The site on dynein regulation protein LC7 gives a binder few large side chains to grip. Much of it is helical surface made of alanine, serine, valine and leucine, accompanied by a short loop and several charged groups. A partner has to cover the nonpolar surface without leaving polar atoms buried and unpaired.

Target sequence: MSAATADPVHGVLATLRDTVMGVTESVLATADGLLVAADAEKMHPESMAAVAAATLSLGHRLAEQGGTGGLREMSARCGTGHVIVTAVGSRALLVVVADEGLDLAALRRAIPAVVEELAGHLESDVTS

Starting minibinder, 63 residues: QSLPELFLDLMEEKVEKGGGPELEKTYRIAKRVVEVFGEEDDDDEEEEEVAVILLALYLVYFA

Co-folded model of the target and the binder:
């Protein structure tokens, strides 16, 4: 129960890691690159927050140039894993880092609920 | 003055001329990138990568 008094955002990130095979780390940040919360041991979360914000910003423009509709996510398929960046509401973003064992279908099924839950917590903090 | 700092100065000038919320957000993103990466004295390759990121943001949003 003492963990239940911890930041609920960290709880959401930990649950994502525990329930989607292959997810190893994640970061919640503002849309302008300020770290909000991290479930991370090896990455530098402030650095990731800044780069992810730039990536998502450029990704929006890339989708616009492609004429394919609004951006849903930016995804990097890397040598030993994956990095996925997606919007959380209008003011934040989520970064998911995963290894080669990523169950991508499970991640994609989980993301909408995770994003809505995270957005809800951020809205509570902003609205009076 | 490094290339990332040069692009930050150019972005700041545009924001001061009434850039609006999107340009202000993009400028804050650029500042964050420079803060976390762009001041390592002994890593010229990282500085070049930061400069490319800032150039891309500048061309897409400010130019």
């Amino acid at each position: 129960m003492s963990a239940a008094t911890a930041d609920p955002v960290h709880g959401v990130l930990a649950t994502l890691r525990d329930t989607v095979m292959g997810v190893t780390e994640s970061v919640l940040a503002t849309a302008d690159g300020l770290l909000v919360a991290a479930d991370a041991e090896k990455m530098h979360p402030e650095s990731m927050a800044a780069v992810a914000a730039a990536t998502l910003s450029l990704g929006h423009r890339l989708a616009e140039q492609g004429g394919t509709g609004g951006l849903r996510e930016m995804s990097a398929r890397c040598g030993t894993g994956h990095v996925i960046v997606t919007a959380v509401g209008s003011r934040a973003l989520l970064v998911v880092v995963a290894d080669e064992g990523l169950d991508l279908a499970a991640l994609r099924r989980a993301i909408p609920a995770v994003v809505e839950e995270l957005a809800g917590h951020l809205e509570s903090d902003v609205t009076s | 003055q490094s290339l990332p700092e040069l692009f930050l100065d150019l972005m700041e000038e545009k924001v001061e001329k009434g850039g609006g919320p999107e340009l202000e957000k993009t400028y804050r993103i650029a500042k964050r990138v420079v803060e976390v990466f762009g001041e390592e004295d002994d890593d010229d390759e990282e500085e070049e990568e930061v400069a490319v990121i800032l150039l891309a943001l500048y061309l897409v949003y400010f130019a």

All structures and binding effects here are computed, and none is measured. Each candidate mutates the parent, meaning the best binder so far.

## Candidate 1: positions 36, 37, 53 and 60

We begin with valine 36 to methionine in helix 2, phenylalanine 37 to glutamine in the following loop, and isoleucine 53 to methionine and valine 60 to tryptophan in helix 3. The starting binder has no reliable placement on the target, so its contacts are unknown. Relative to it, these mutations lower predicted affinity. The candidate cannot be placed reliably either, leaving the loss unexplained.

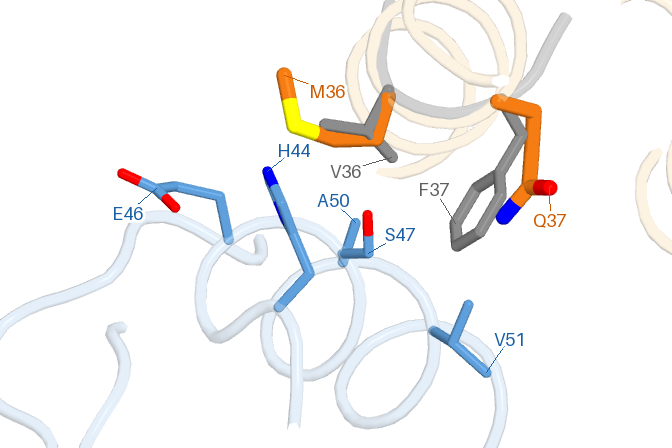
Valine 36 to methionine and phenylalanine 37 to glutamine, old side chains gray and new ones orange, with target Glu46, Ser47, Ala50 and Val51 in blue. Throughout, dashed lines are the polar contacts of just the one model drawn; the text goes by what most predictions agree on, which may be fewer bonds.

## Candidate 2: aliphatic exchanges

Isoleucine 29 to leucine moves a branch point in helix 2, and valine 60 to isoleucine adds a carbon. The pair weakens predicted affinity, with no dependable contacts to say why.

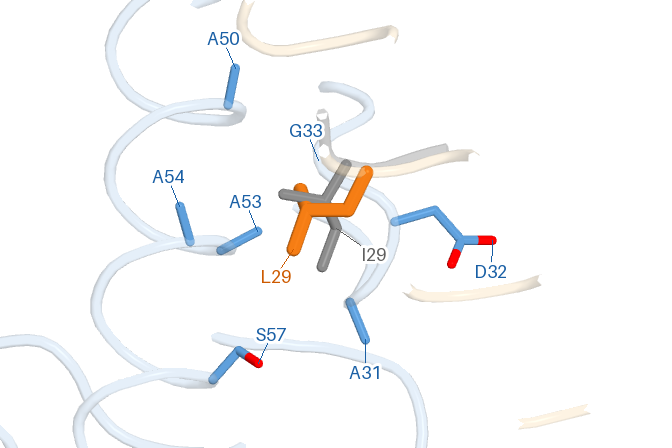
Isoleucine 29 to leucine, with target Ala31, Asp32, Ala53 and Ala54.

## Candidate 3: one turn of helix 2

Isoleucine 29 to phenylalanine introduces a ring, while arginine 32 to lysine keeps a positive charge. Modelled together, they appear to impair binding. The placement remains uncertain.

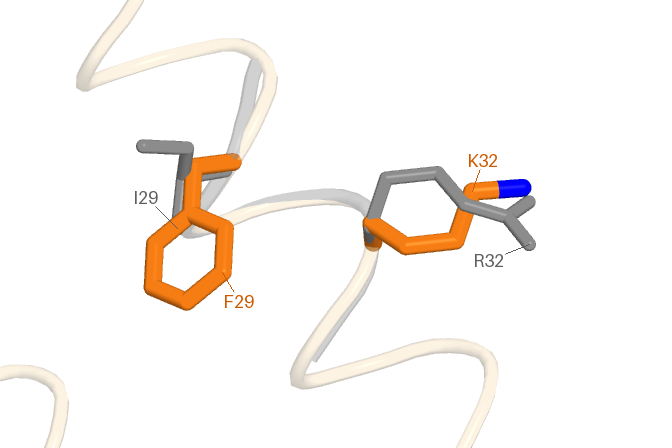
Isoleucine 29 to phenylalanine and arginine 32 to lysine, with the old binder laid onto the new pose and no target residue near enough to draw.

## Candidate 4: positions 28, 60 and 61

Arginine 28 to tyrosine removes a charge from helix 2, and valine 60 to glutamine and tyrosine 61 to glutamine put amides on helix 3. This binder is predicted to engage the target less tightly than the parent, again without an interpretable interface.

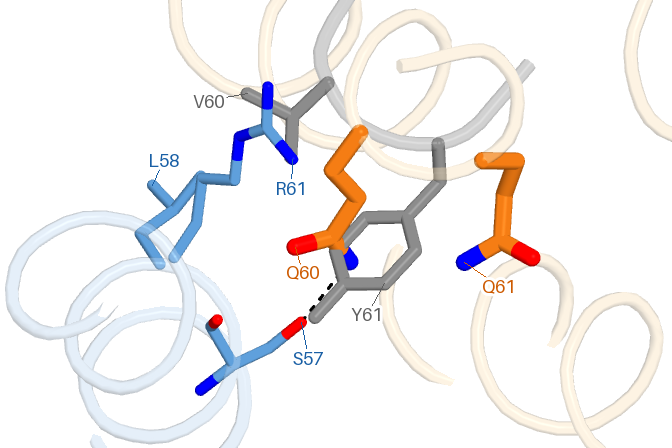
Valine 60 and tyrosine 61 to glutamine, with target Ser57, Leu58 and Arg61.

## Candidate 5: positions 34, 56 and 60

Valine 34 to tyrosine in helix 2 accompanies alanine 56 to proline and valine 60 to threonine in helix 3. Predicted affinity stays near baseline, and the parent is kept. Proline usually strains a helix, but with both placements uncertain, the tie says little about that.

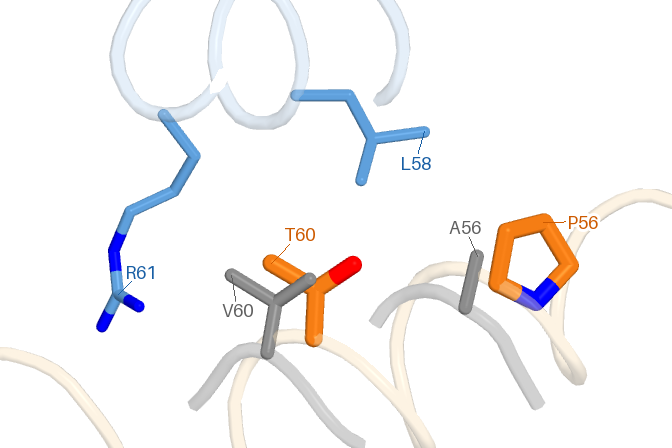
Valine 60 to threonine and alanine 56 to proline, with target Leu58 and Arg61.

## Candidate 6: positions 28, 36 and 61

Next come arginine 28 to lysine, valine 36 to glutamine and tyrosine 61 to isoleucine. They leave computed affinity about as it is. No convincing binding mode emerges, and the starting design remains the parent.

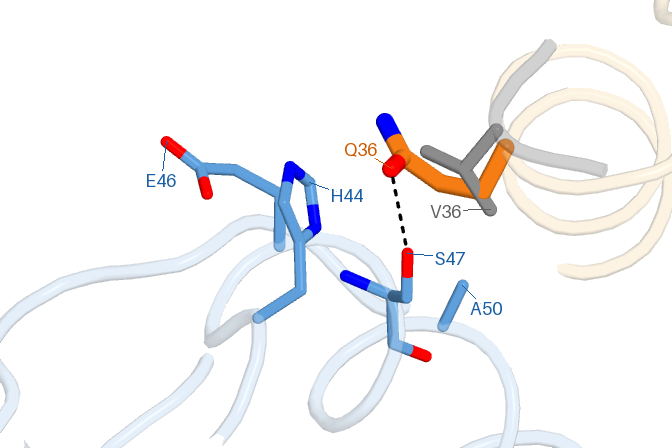
Valine 36 to glutamine, with target His44, Glu46, Ser47 and Ala50.

## Candidate 7: positions 25, 56 and 61

Lysine 25 to leucine in helix 2 joins alanine 56 to proline and tyrosine 61 to phenylalanine. In the model they appear to enhance binding, and all three are carried forward.

Now there is an interface to read. Leu25 rests against target Ala31 and Asp32, Phe61 lies on target Ser57 and Arg61, and Pro56 grazes target Leu58. Shedding a charge and a hydroxyl plausibly makes this face cheaper to bury, though no single mutation can take the credit.

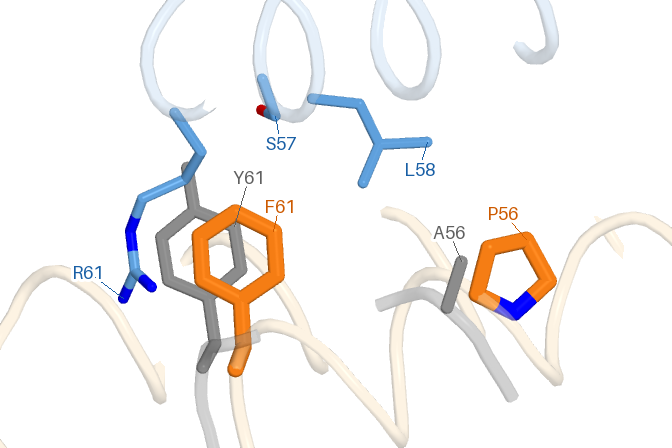
Tyrosine 61 to phenylalanine and alanine 56 to proline, with target Ser57, Leu58 and Arg61.

## Candidate 8: positions 28 and 56

Arginine 28 to glutamate replaces a salt-bridge partner of target Asp32, and proline 56 to isoleucine changes the residue brushing target Leu58. The resulting binder is expected to hold less tightly than the parent. Its placement becomes uncertain. Repulsion between the carboxylates is a likely cause, although the isoleucine may contribute.

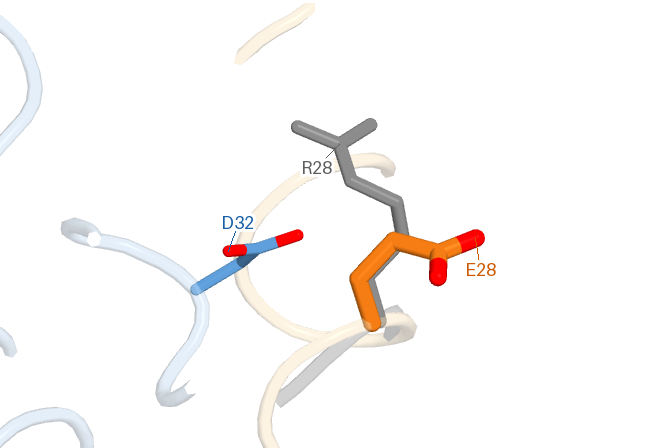
Arginine 28 to glutamate, with target Asp32.

## Candidate 9: positions 22, 25, 29 and 61

Glutamate 22 to aspartate shortens a helix 2 residue salt-bridged to target Arg61. Leucine 25 to glycine and phenylalanine 61 to tyrosine alter the contacts seen in candidate 7, and isoleucine 29 to leucine reshapes the side chain on target Asp32, Ala53 and Ala54. Predicted affinity falls far below the parent's. No clear binding mode survives, perhaps because glycine removes packing and loosens the helix while tyrosine brings back a hydroxyl.

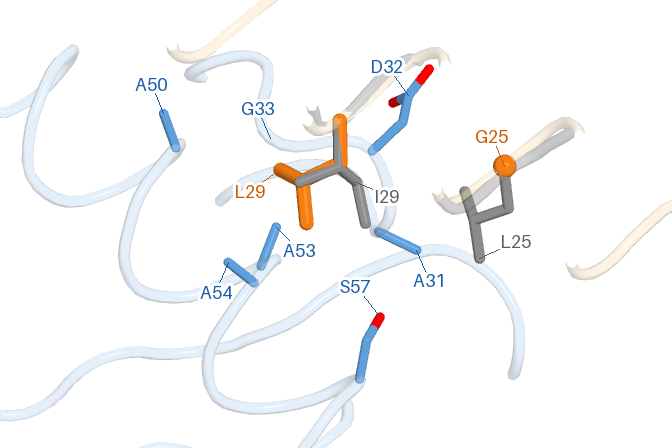
Isoleucine 29 to leucine and leucine 25 to glycine, laid onto the parent's pose, with target Ala31, Asp32, Ala53 and Ala54.

## Candidate 10: positions 22, 37, 53 and 57

Glutamate 22 to isoleucine replaces the partner of target Arg61, and phenylalanine 37 to isoleucine the ring on target Ser47 and Val51. In helix 3, isoleucine 53 to lysine changes a glancing contact with target Val51 and Ala54, and leucine 57 to tyrosine a fuller one with target Ala54 and Leu58. The set greatly weakens predicted affinity. The placement is no longer trustworthy, possibly because a salt bridge is gone and a new charge faces nonpolar surface.

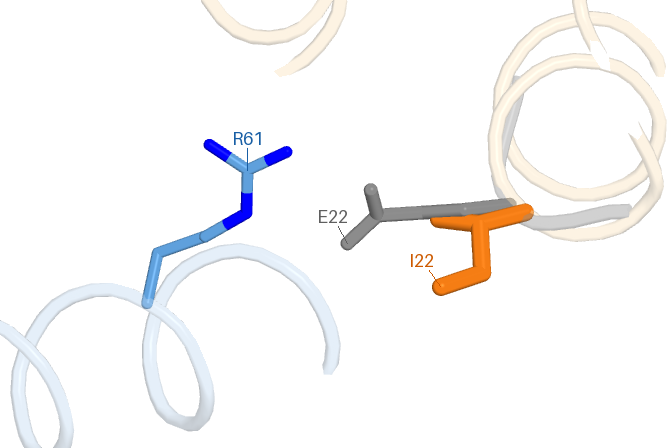
Glutamate 22 to isoleucine, laid onto the parent's pose, with target Arg61.

## Candidate 11: positions 20 and 61

Glycine 20 to serine changes a loop residue with no persistent contact, and phenylalanine 61 to isoleucine replaces the ring on target Ser57 and Arg61. As modelled, they appear to impair binding. New contacts cannot be assigned, but a branched side chain may cover the target's arginine less well than a flat ring.

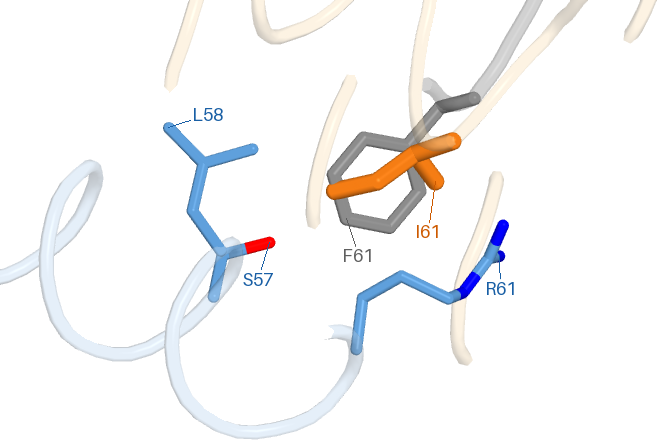
Phenylalanine 61 to isoleucine, with target Ser57, Leu58 and Arg61.

## Candidate 12: positions 29 and 43

Isoleucine 29 to arginine puts a charge where the parent touches target Asp32, Ala53 and Ala54. Aspartate 43 to threonine changes a loop position outside the interface. This binder is predicted to engage far more tightly, and becomes the parent.

Arg29 keeps that packing and adds hydrogen bonds to target Ser57 and the backbone of target Ala31 and Ala53. Binder Thr26 also gains a hydrogen bond to target Ser57, while binder Leu57 leaves target Ala54. Arginine's stem probably stands in for isoleucine while its guanidinium links the target's loop and helix. Thr43 makes no lasting contact, though an indirect effect remains possible.

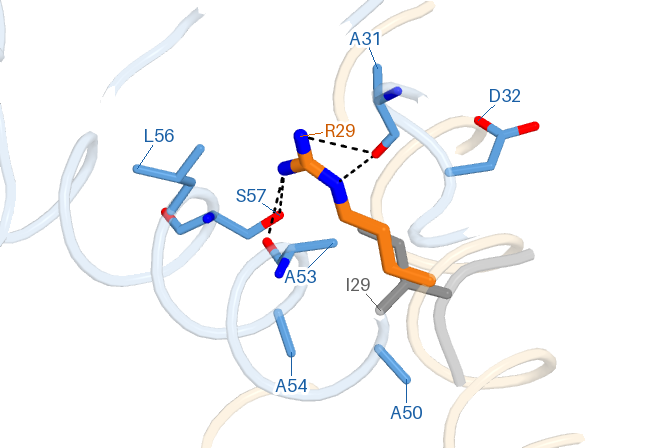
Isoleucine 29 to arginine, with target Ala31, Asp32, Ala53, Ala54 and Ser57.

## Candidate 13: positions 29 and 52

Arginine 29 to threonine shortens that hydrogen-bonding residue, and valine 52 to serine changes a noncontacting position in helix 3. Against the parent, they lower computed affinity. Thr29 retains the packing and binder Leu57 regains target Ala54, but the hydrogen bonds from binder positions 26 and 29 vanish, suggesting that packing cannot replace them.

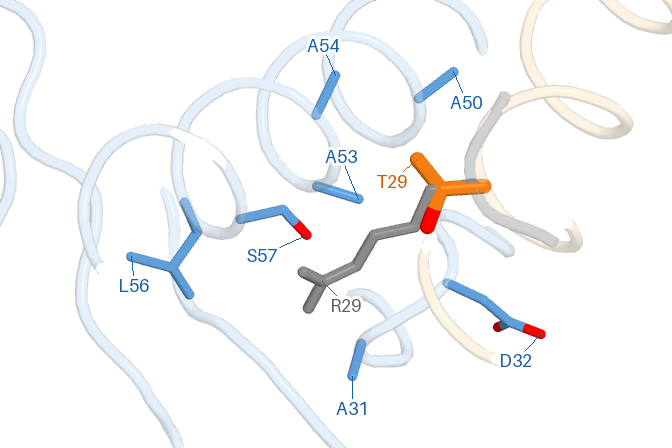
Arginine 29 to threonine, with target Ala31, Asp32, Ala53 and Ser57.

## Candidate 14: positions 25, 29, 33 and 61

Leucine 25 to arginine and arginine 29 to glycine change residues touching target Ala31 and Asp32. Valine 33 to phenylalanine enlarges the helix 2 residue on target Ala50, and phenylalanine 61 to leucine replaces the ring on target Ser57 and Arg61. Predicted affinity weakens sharply. The binding mode is unresolved. Glycine cannot supply arginine's hydrogen bonds, and Phe33 may crowd the target helix.

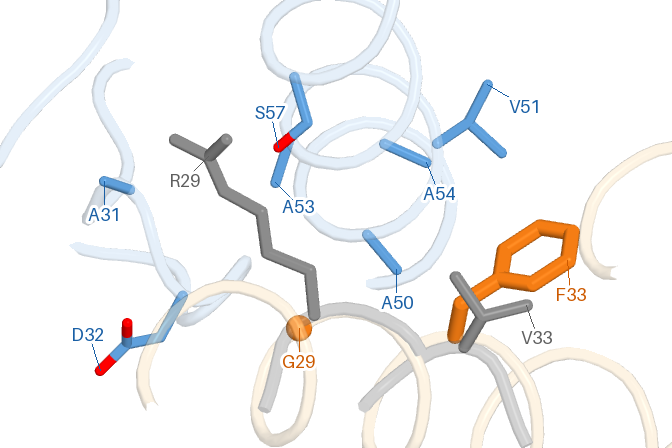
Arginine 29 to glycine and valine 33 to phenylalanine, with target Asp32, Ala50, Ala53 and Ser57.

## Candidate 15: positions 17, 20, 29 and 47

Arginine 29 to isoleucine restores the original residue at the hydrogen-bonding position. Lysine 17 to glutamate in helix 1, glycine 20 to serine and glutamate 47 to valine in helix 3 all lie outside the interface. In the model, binding appears severely impaired.

Ile29 still packs, but the hydrogen bonds from binder positions 26 and 29 disappear again, likely explaining part of the loss. Binder Leu57 recovers target Ala54, while binder Arg28 and Pro56 lose their packing against target Asp32 and Leu58, respectively.

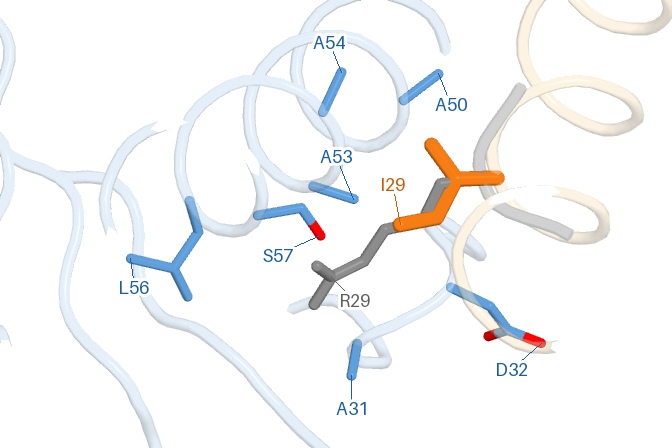
Arginine 29 to isoleucine, with target Ala31, Asp32, Ala53 and Ser57.

## Candidate 16: positions 34, 39, 42 and 49

Valine 34 to tyrosine comes with glutamate 39 to glycine and aspartate 42 to glutamine in the loop, and glutamate 49 to phenylalanine in helix 3. None of the old residues touches the target consistently. This binder is predicted to hold more tightly than the parent, and all four mutations are kept.

Of the new residues, only Phe49 makes a lasting contact, with target Val51, and binder Val36 additionally reaches target Ala50. Wider nonpolar coverage may explain the gain, as may removing three carboxylates from a very acidic stretch.

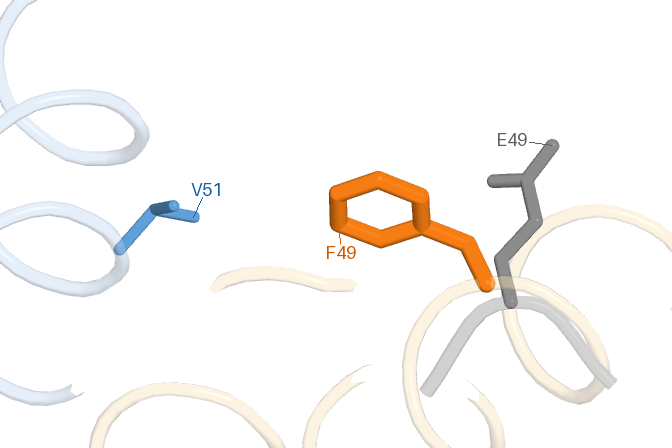
Glutamate 49 to phenylalanine, with target Val51.

## What the target wants

Candidate 16, which inherits the mutations of candidates 7 and 12, is the best overall and is predicted to bind far better than the start.

Final sequence: QSLPELFLDLMEEKVEKGGGPELELTYRRAKRVYEVFGGEDQTDEEEEFVAVILLPLYLVFFA

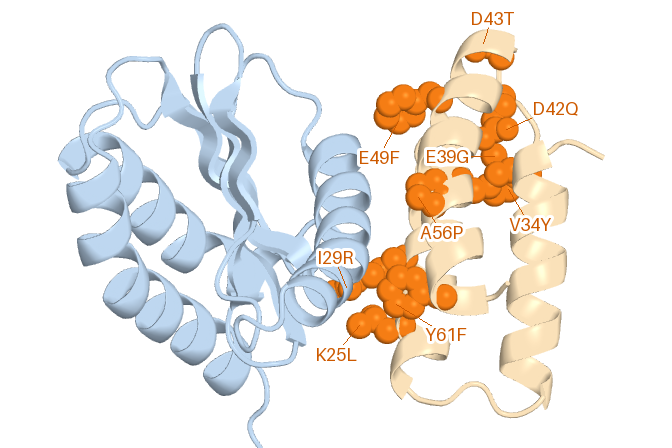
The final complex, target pale blue and binder pale orange, with side chains that differ from the start as orange spheres.

The predictions favor a binder whose helix 2 combines packing with hydrogen bonding. The best-supported choice is arginine at 29, long enough to reach the target's backbone and to join binder Thr26 at target Ser57. Around it, binder Leu25 covers the target loop, and binder Arg28 and Glu22 pair with target Asp32 and Arg61, respectively, although Glu22 also lies near the like-charged target Glu64. Binder Arg32 rests on target Gly33, Leu34 and Ala50.

Elsewhere the favored side chains are nonpolar. Binder Val33 and Val36 cover target Ala50, binder Phe37 and Phe49 cover target Val51, and binder Pro56, Leu57 and Val60 gather around target Leu58. Target Arg61 meets both the ring of binder Phe61 and the backbone of binder Val60.

The predictions argue against shorter side chains at binder position 29, an acid at 28, glycine or a charge at 25, lysine at 53, and replacing the phenylalanine at 61. Because every candidate carries several mutations, each of these preferences remains an inference.